# Fitting a helical minibinder to a hydrophobic loop and helix

A hydrophobic protein surface poses an awkward chemical problem. Covering nonpolar side chains is generally favorable, but they offer little of the directional guidance that hydrogen bonds provide, so a partner has to match them by shape. The site here, on a VOC domain-containing protein from Desulfobacterales, combines a loop bearing phenylalanine, leucine and valines with a short helix bearing tryptophan and methionine.

The target sequence: MNTTDNSLLKNLKLPAMGQLGIVVGKMGPAIAHYYNLLGIRPWYRAKIVESDIHYRGKPIELELDIAVGYSGGLQFELIEVIRGEDNIYTELIDSRGQGIHHIGFVVSGISERIEIFKRSGFQPLQHGTLRTRGKAITRFAYFDTLDQFGYITELIQTTLFGVSVGMSRWMMKAGKLIGDVETI

The starting minibinder, 71 residues long: MEDELKSLRKRIDSKNEENVPMYNYLKILVKALQKLKEMIQNGDDDEDDKEDYEEIEKVVKKLMKKLEKRL

The predicted pose of the binder on its target:
Amino acid sequence: MNTTDNSLLKNLKLPAMGQLGIVVGKMGPAIAHYYNLLGIRPWYRAKIVESDIHYRGKPIELELDIAVGYSGGLQFELIEVIRGEDNIYTELIDSRGQGIHHIGFVVSGISERIEIFKRSGFQPLQHGTLRTRGKAITRFAYFDTLDQFGYITELIQTTLFGVSVGMSRWMMKAGKLIGDVETI
Amino acid sequence: MEDELKSLRKRIDSKNEENVPMYNYLKILVKALQKLKEMIQNGDDDEDDKEDYEEIEKVVKKLMKKLEKRL
């Protein structure tokens, strides 16, 4: 693992880990697998109605199926690429195979945090906005940090009516009732 | 905070119906806080329920303030 200047790393001031992201081939079998392996249930599928995704500086068309579940307090995010153009999920899987893709960090000021990453030498490789049926808006940015950190870093900010919210189990329960997610 | 939410509901009418979705979110979140508070008080909570309570409490306070300003 390559080490970046430690003083620059401290400036990132990442919060506690919010999620472990896993790219899967098919959602159904993956859910069964992680239930059998880790006892994770239920899973909350995002009801995405609109996306605006940029990859390597260009807007792309990308259709995703996304489900989250919890092993204790740690969120597991399963991502299946249904179809689309070149993207960070299939790029890494094509080069390394299936598995763990990223660690996600929930932040309240994603624009400011992205700029801190840029000033520290890390450029966003994929970023955008996902909108769900129940009015939740999720902004995200992935950074090509695998060589330097040992994992891909994702910054995430979800808002409801302009107010930042977390990704906790109880927020997912509320989101189900509102229509942002559905259980699987 | 339930009394505050009931007061805000009374201020939503046909002239400001665009605020109903935010009120509905608030109602659901306040119910989640009530459930979490009961679980914590009864010792039925898991390791993350207290953190979830604090997270949701912050969101509710911000949304209630925002709804009040819009009404």

All structures and outcomes here were computed rather than measured, with each effect judged by comparing predicted interfaces. Edits always refer to the binder, and every residue numbered above 71 belongs to the target.

In the starting model, the binder's second helix ran from the target's F161, past A174, L177 and I178, to W170. Its third helix returned alongside, from W170 past V165 and V163 to F161.

## Around W170 and along the target loop

The first candidate, L36G+M39S+K66E, was computed to be strongly negative for binding compared with the start. On helix 2, L36 and M39 had both rested against the target's W170, whereas G36 only grazed the ring and S39 made no steady contact. On helix 3, E66 lay against V163, without the lysine's hydrogen bond to the F161 backbone. Binder residues Y53 and R70 picked up contacts with W170 and F161, respectively. Stripping nonpolar side chains from around the tryptophan was a plausible cost, though the three effects could not be separated.

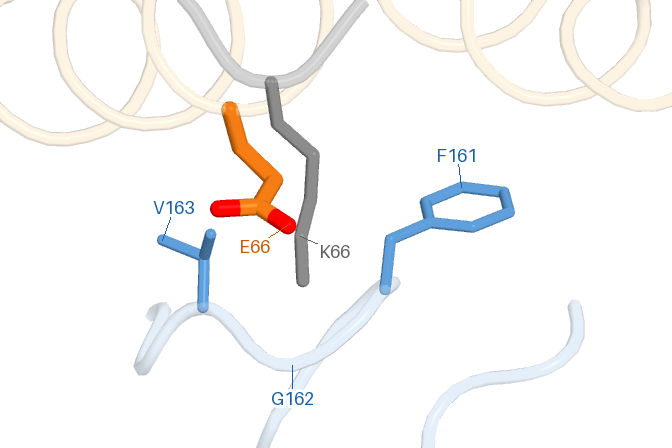
K66E near target residues F161, G162 and V163, with the old side chain in gray, the new one in orange and the target's residues in blue. These views use one predicted model apiece and draw its polar contacts as dashes; only those that persist from model to model count as bonds in the text.

The predicted verdict on I56L+K62I was greatly reduced binding. I62 kept the lysine's contact with the target's V163. However, I56 had fitted against both W170 and M171, and L56 merely brushed M171. Binder L29 also lost M171, and D52 lost its hydrogen bond to the W170 backbone. Leucine and isoleucine are the same size, so the position of the branch may have mattered.

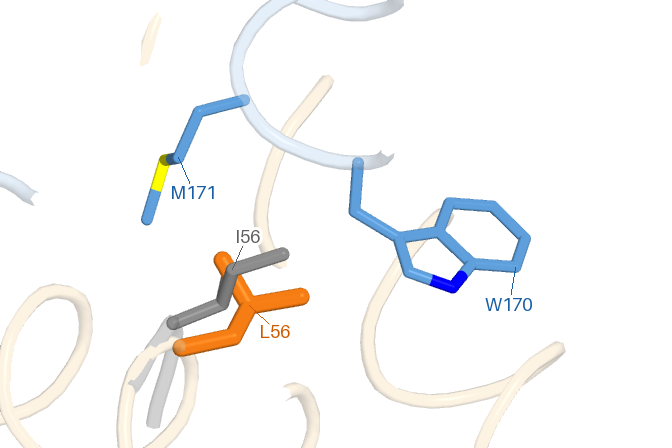
I56L beside the target's W170 and M171.

In the computational screen, L36F+D52E+E55L was predicted to weaken binding severely. Originally, L36 had touched W170, D52 had hydrogen-bonded to its backbone, and E55 had bonded to the target's G166 backbone and S168. The variant could not be placed reliably on the target, so there were no trustworthy new contacts to explain the result.

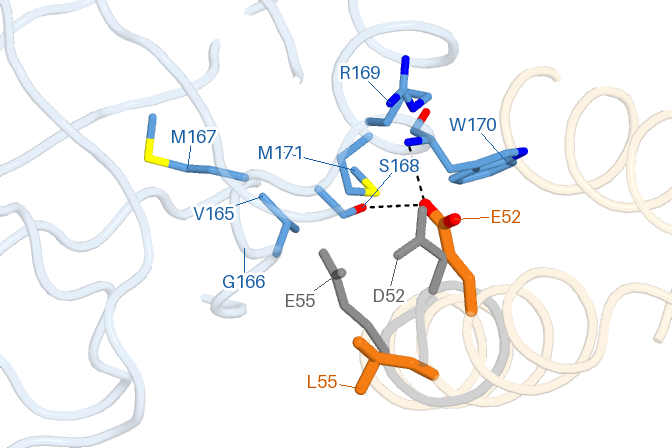
D52E+E55L with the target stretch from V165 to M171.

The L36R+D48A+D52N variant lost much of its predicted affinity, and its pose shifted. R36 still lay against W170 but brought a positive charge close to the target's K173. A48 gave up the aspartate's hydrogen bond to the G73 backbone, and N52 only skimmed S168 and W170. Charge repulsion and lost polar contacts may both have contributed.

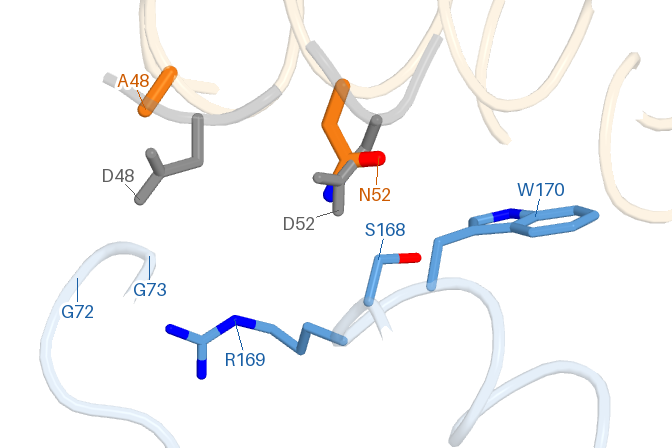
D52N+D48A with target residues G72, G73, S168, R169 and W170.

With D52V+L63F, modelled binding deteriorated sharply relative to the start. Valine removed the carboxylate that had bonded to the W170 backbone, while phenylalanine enlarged a side chain that had sat against the target's F161 and V163. No dependable arrangement of the complex emerged, leaving the cause open.

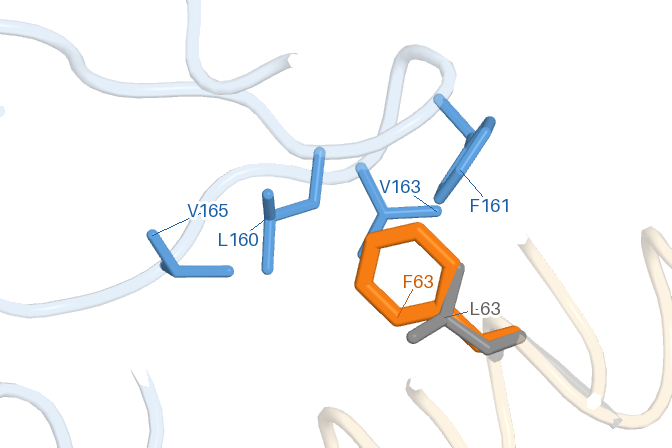
L63F, with the variant laid onto the earlier design's pose, near target residues L160, F161, V163 and V165.

The combination A32P+L36F+V59I made the binder's predicted hold much looser. F36 maintained contact with W170, and I59 reached the target's M171 as well as V165. But where A32 had sat against W170, P32 made only glancing contact with it and L177, and neighboring I28, L29 and K35 each lost a contact. Proline lacks the backbone NH that a helix uses for hydrogen bonding, so it may have distorted helix 2.

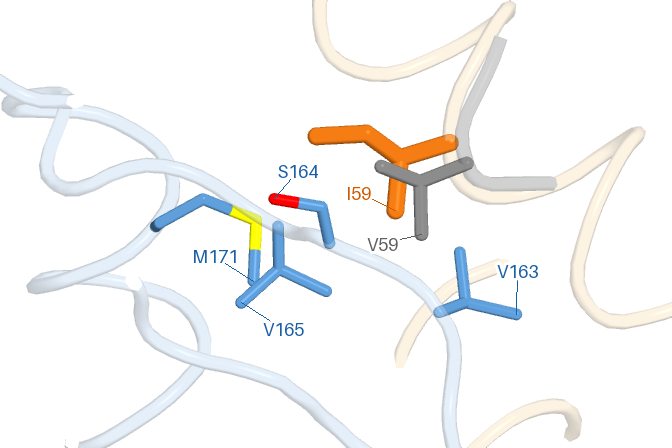
V59I among the target's V163, S164, V165 and M171.

## The A174 patch and the F161 end

Against the starting sequence, still the best design so far, I28V+E47D+D49K was computed to be negative for binding. V28 retained the isoleucine's contacts with the target's A174, L177 and I178, and loop position 47 had no steady partner before or after. K49 lost the aspartate's hydrogen bond to W170, and binder A32 also lost touch with that residue. Lysine's side chain cannot accept a hydrogen bond as aspartate's can, which may explain part of the decline.

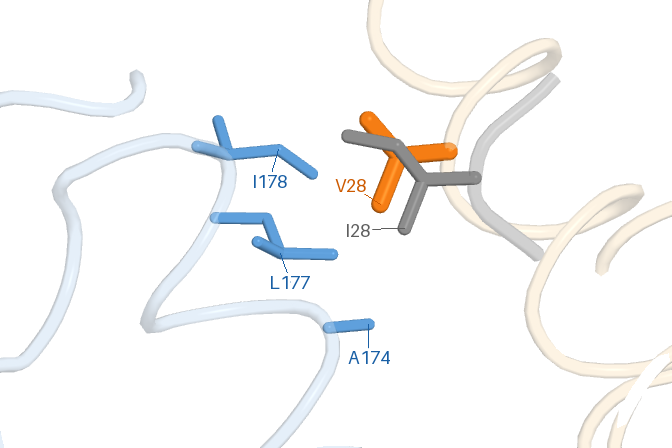
I28V facing target residues A174, L177 and I178.

For P21A+A32V, the predicted verdict was improved binding. A21 preserved the proline's contact with F161, while V32 extended from W170 to the target's A174. Elsewhere, binder E18 reached F161, and Y25 gained contact with K135, including a backbone hydrogen bond. Valine may have filled spare room, and replacing proline may have steadied the helix, but neither edit was tested alone. Both were carried forward.

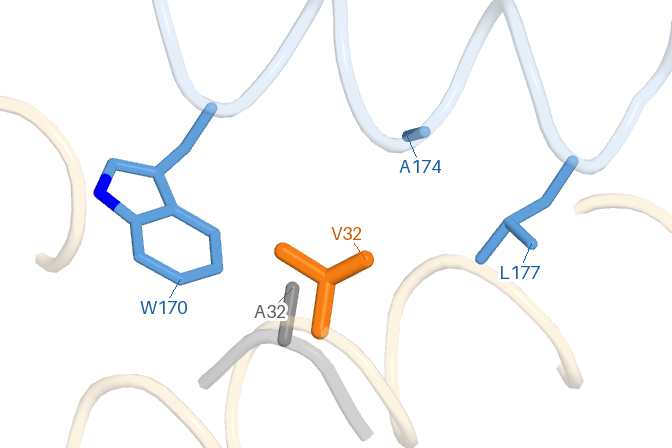
A32V beside the target's W170, A174 and L177.

E18Y+N24E+E51K was predicted to leave binding about the same as in that new design. Y18 lay against the target's F161, as the glutamate had, and positions 24 and 51 made no lasting contact in either form. An extra aromatic ring beside F161 brought no evident benefit in this combination, and the edits were not kept.

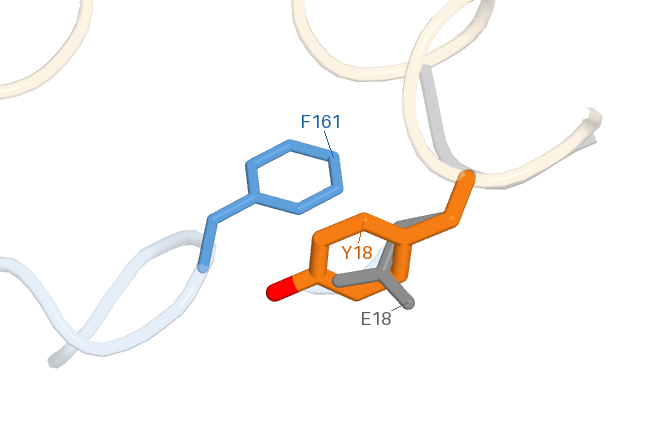
E18Y next to the target's F161.

The L63D+K66I candidate suffered a large loss of predicted affinity. L63 had nestled against F161 and V163, and K66 had hydrogen-bonded to the F161 backbone. Neither replacement held a steady contact. The pose shifted, with binder E18 and M22 leaving F161. A carboxylate is costly to bury against nonpolar side chains, and isoleucine cannot reproduce lysine's hydrogen bond, so either edit could have released this end of helix 3.

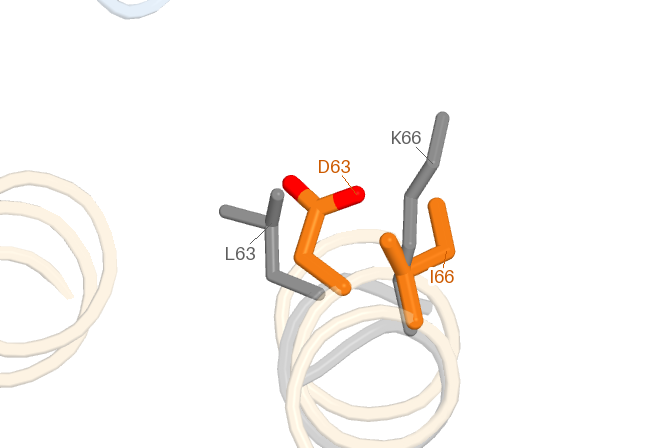
L63D+K66I, with the old binder laid onto the new pose and no target residue close enough to be drawn.

With M22I+I28A, modelled binding improved over the best design so far. I22 kept the methionine's contact with F161. A28 touched the target's A174, L177 and I178, whereas I28 in the preceding design had reached only the last two. Binder L29 gained A174, K31 gained L177, and Y25 exchanged its K135 contacts for a hydrogen bond to D180, although D52 lost its bond to the W170 backbone. The small alanine may have let the helices settle closer together, but I22 could share the credit. Both edits were retained.

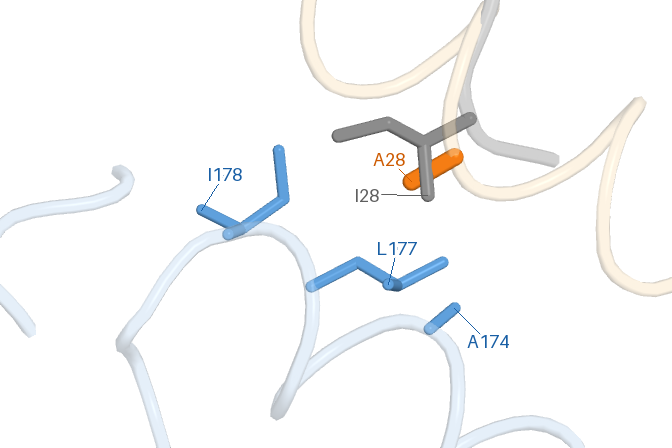
I28A opposite target residues A174, L177 and I178.

## The middle of the interface and its rim

After E18Y+I56V, the predicted hold was neither appreciably tighter nor looser, and the pair was not adopted. Y18 again preserved the contact with F161. The shorter V56 only brushed the target's W170 and M171, which isoleucine had met more fully. Thinner contact at position 56 was therefore not always costly, a reason for caution in explaining the earlier I56L+K62I result.

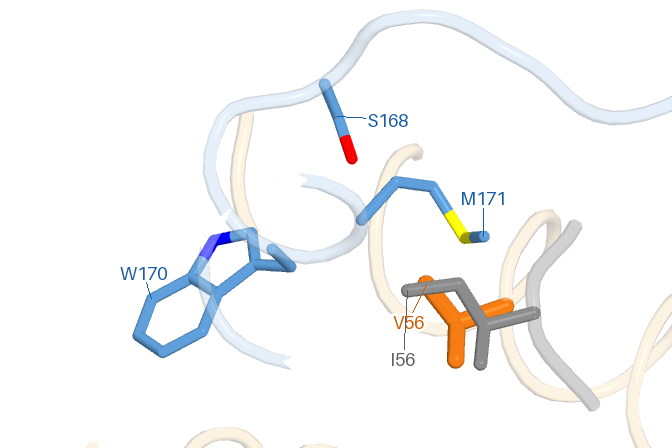
I56V near the target's S168, W170 and M171.

Y25D+A28S was computed to be strongly negative for binding. Y25 had spanned the target's G134, L160, F161 and I178 while hydrogen-bonding to D180. D25 retained only I178, and S28 kept only L177 of the alanine's partners. Aspartate probably suited this spot poorly, since it removed a broad ring from a largely nonpolar surface and replaced D180's hydrogen-bond partner with another acid.

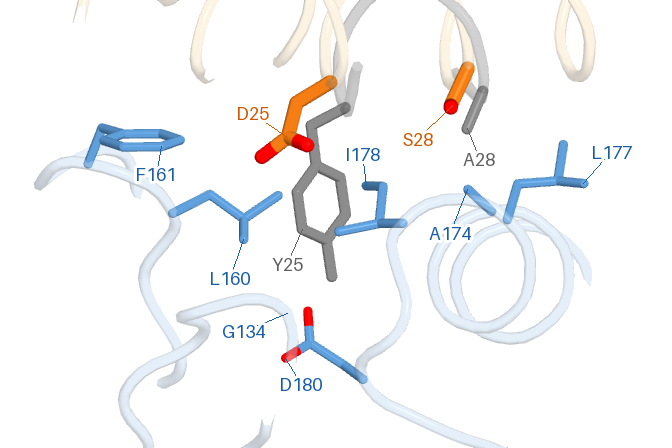
Y25D+A28S with target residues G134, L160, F161, A174, L177, I178 and D180.

The verdict on A28F+V59Y was far weaker predicted binding. The binder took up a different pose, in which F28 reached the target's L160 and F161 as well as A174 and I178, and Y59 met W170 instead of the valine's partner, V165. The large rings probably could not fit the original arrangement, so their new contacts reflected a displaced binder.

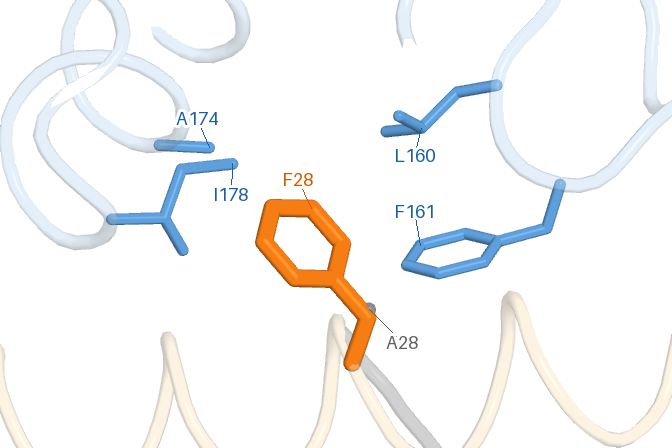
A28F, with the old binder laid onto the new pose, near target residues L160, F161, A174 and I178.

I12L+D48G+E51K was predicted to strengthen binding. The contacts did not explain why: D48 had only grazed the target's G73, and none of the new residues touched the target steadily. Glycine might have eased the loop leading into helix 3, or the edits might have relieved repulsion in a very acidic stretch of the binder. All three were carried forward.

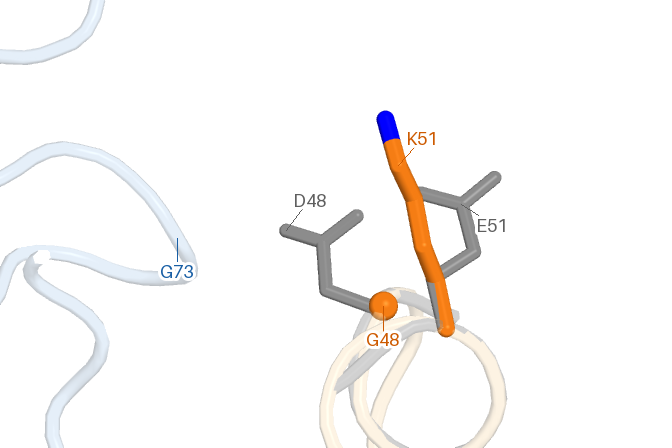
D48G+E51K with the target's G73.

## Along the target helix

The I22M+A28S variant roughly kept the predicted affinity of the best design so far and was not taken further. M22 touched F161 as isoleucine had. S28 no longer reached I178, but stayed against A174 and L177 and hydrogen-bonded to the A174 backbone. This tolerance of serine suggested that Y25D had been the main liability in Y25D+A28S.

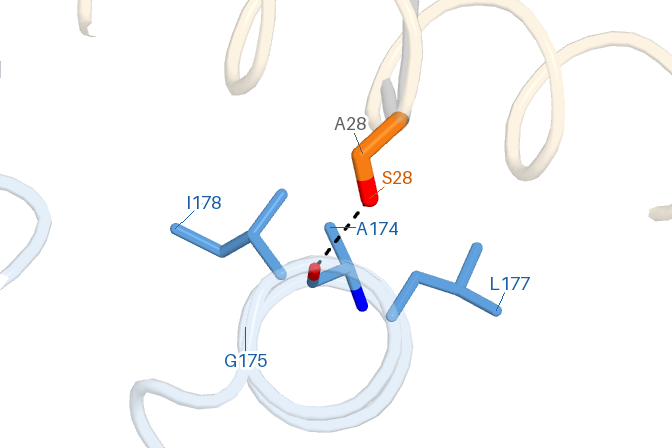
A28S beside target residues A174, G175, L177 and I178.

With V32S+L36D+L63F, modelled binding deteriorated greatly. The new contacts looked attractive: S32 hydrogen-bonded to the W170 backbone, D36 bonded to W170 and formed a salt bridge with K173, and F63 added L160 and V165 to the leucine's partners. However, the valine's packing against W170, K173 and A174 was gone, and binder M39 lost W170. The new polar bonds may not have repaid the cost of shedding water and giving up nonpolar cover around the tryptophan.

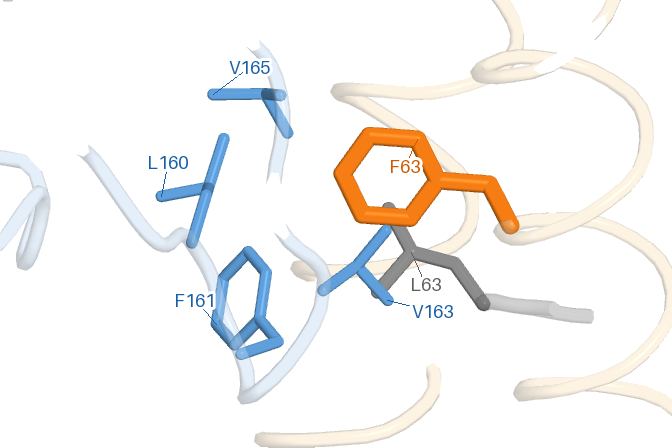
L63F among the target's L160, F161, V163 and V165.

L36F+D52Y loosened the binder's predicted hold. F36 remained against W170, but Y52 touched only S168, where aspartate had touched both. Binder D49 also lost its hydrogen bond and packing with W170, and A28 lost I178. The two bulkier side chains may have disturbed the fit around the tryptophan, and neither was kept.

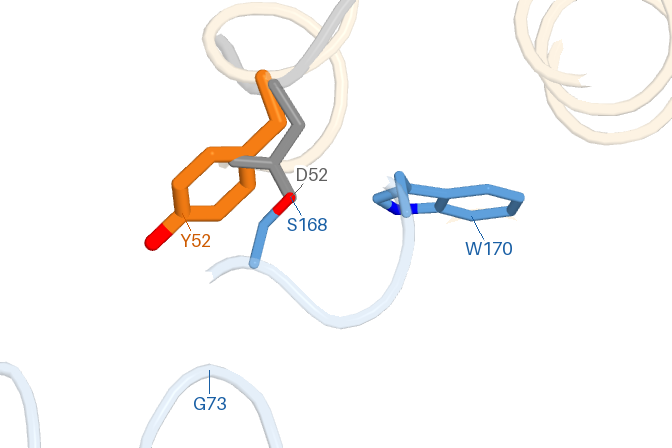
D52Y with target residues G73, S168 and W170.

## What this target wants from a binder

The best design overall combined P21A+A32V, M22I+I28A and I12L+D48G+E51K. It was predicted to bind far better than the start, and its interface was modelled with confidence.

Its sequence: MEDELKSLRKRLDSKNEENVAIYNYLKALVKVLQKLKEMIQNGDDDEGDKKDYEEIEKVVKKLMKKLEKRL

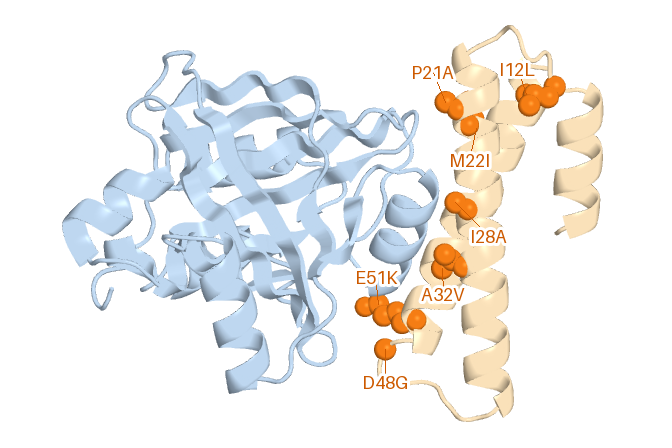
The whole final complex, with the target in pale blue, the binder in pale orange and the side chains that differ from the start as orange spheres.

The predictions favored moderately sized nonpolar side chains around the target's W170, supplied by binder V32, L36, M39 and I56, with D49 providing a hydrogen bond and D52 lying alongside. At the other end, A21, I22 and L63 surrounded the target's F161, while K66 bonded to its backbone and V59 covered V163 and V165. Between these ends, the models favored tyrosine at binder position 25, bridging a nonpolar surface and the target's D180, and a small residue at 28 facing A174, L177 and I178. Alanine served there, and serine appeared tolerable. The trio L12, G48 and K51 was also favored, despite making no steady target contact.

Because every candidate combined edits, the cautions about single positions remain inferences. The predictions disfavored designs with proline at 32, bulky rings at 28 and 59, aspartate at 25 or 63, or lysine at 49. Every candidate that replaced L36, D52 or L63 also fared worse, even when it added contacts. Overall, they favored a close nonpolar fit, with a few well-placed hydrogen bonds at its edges.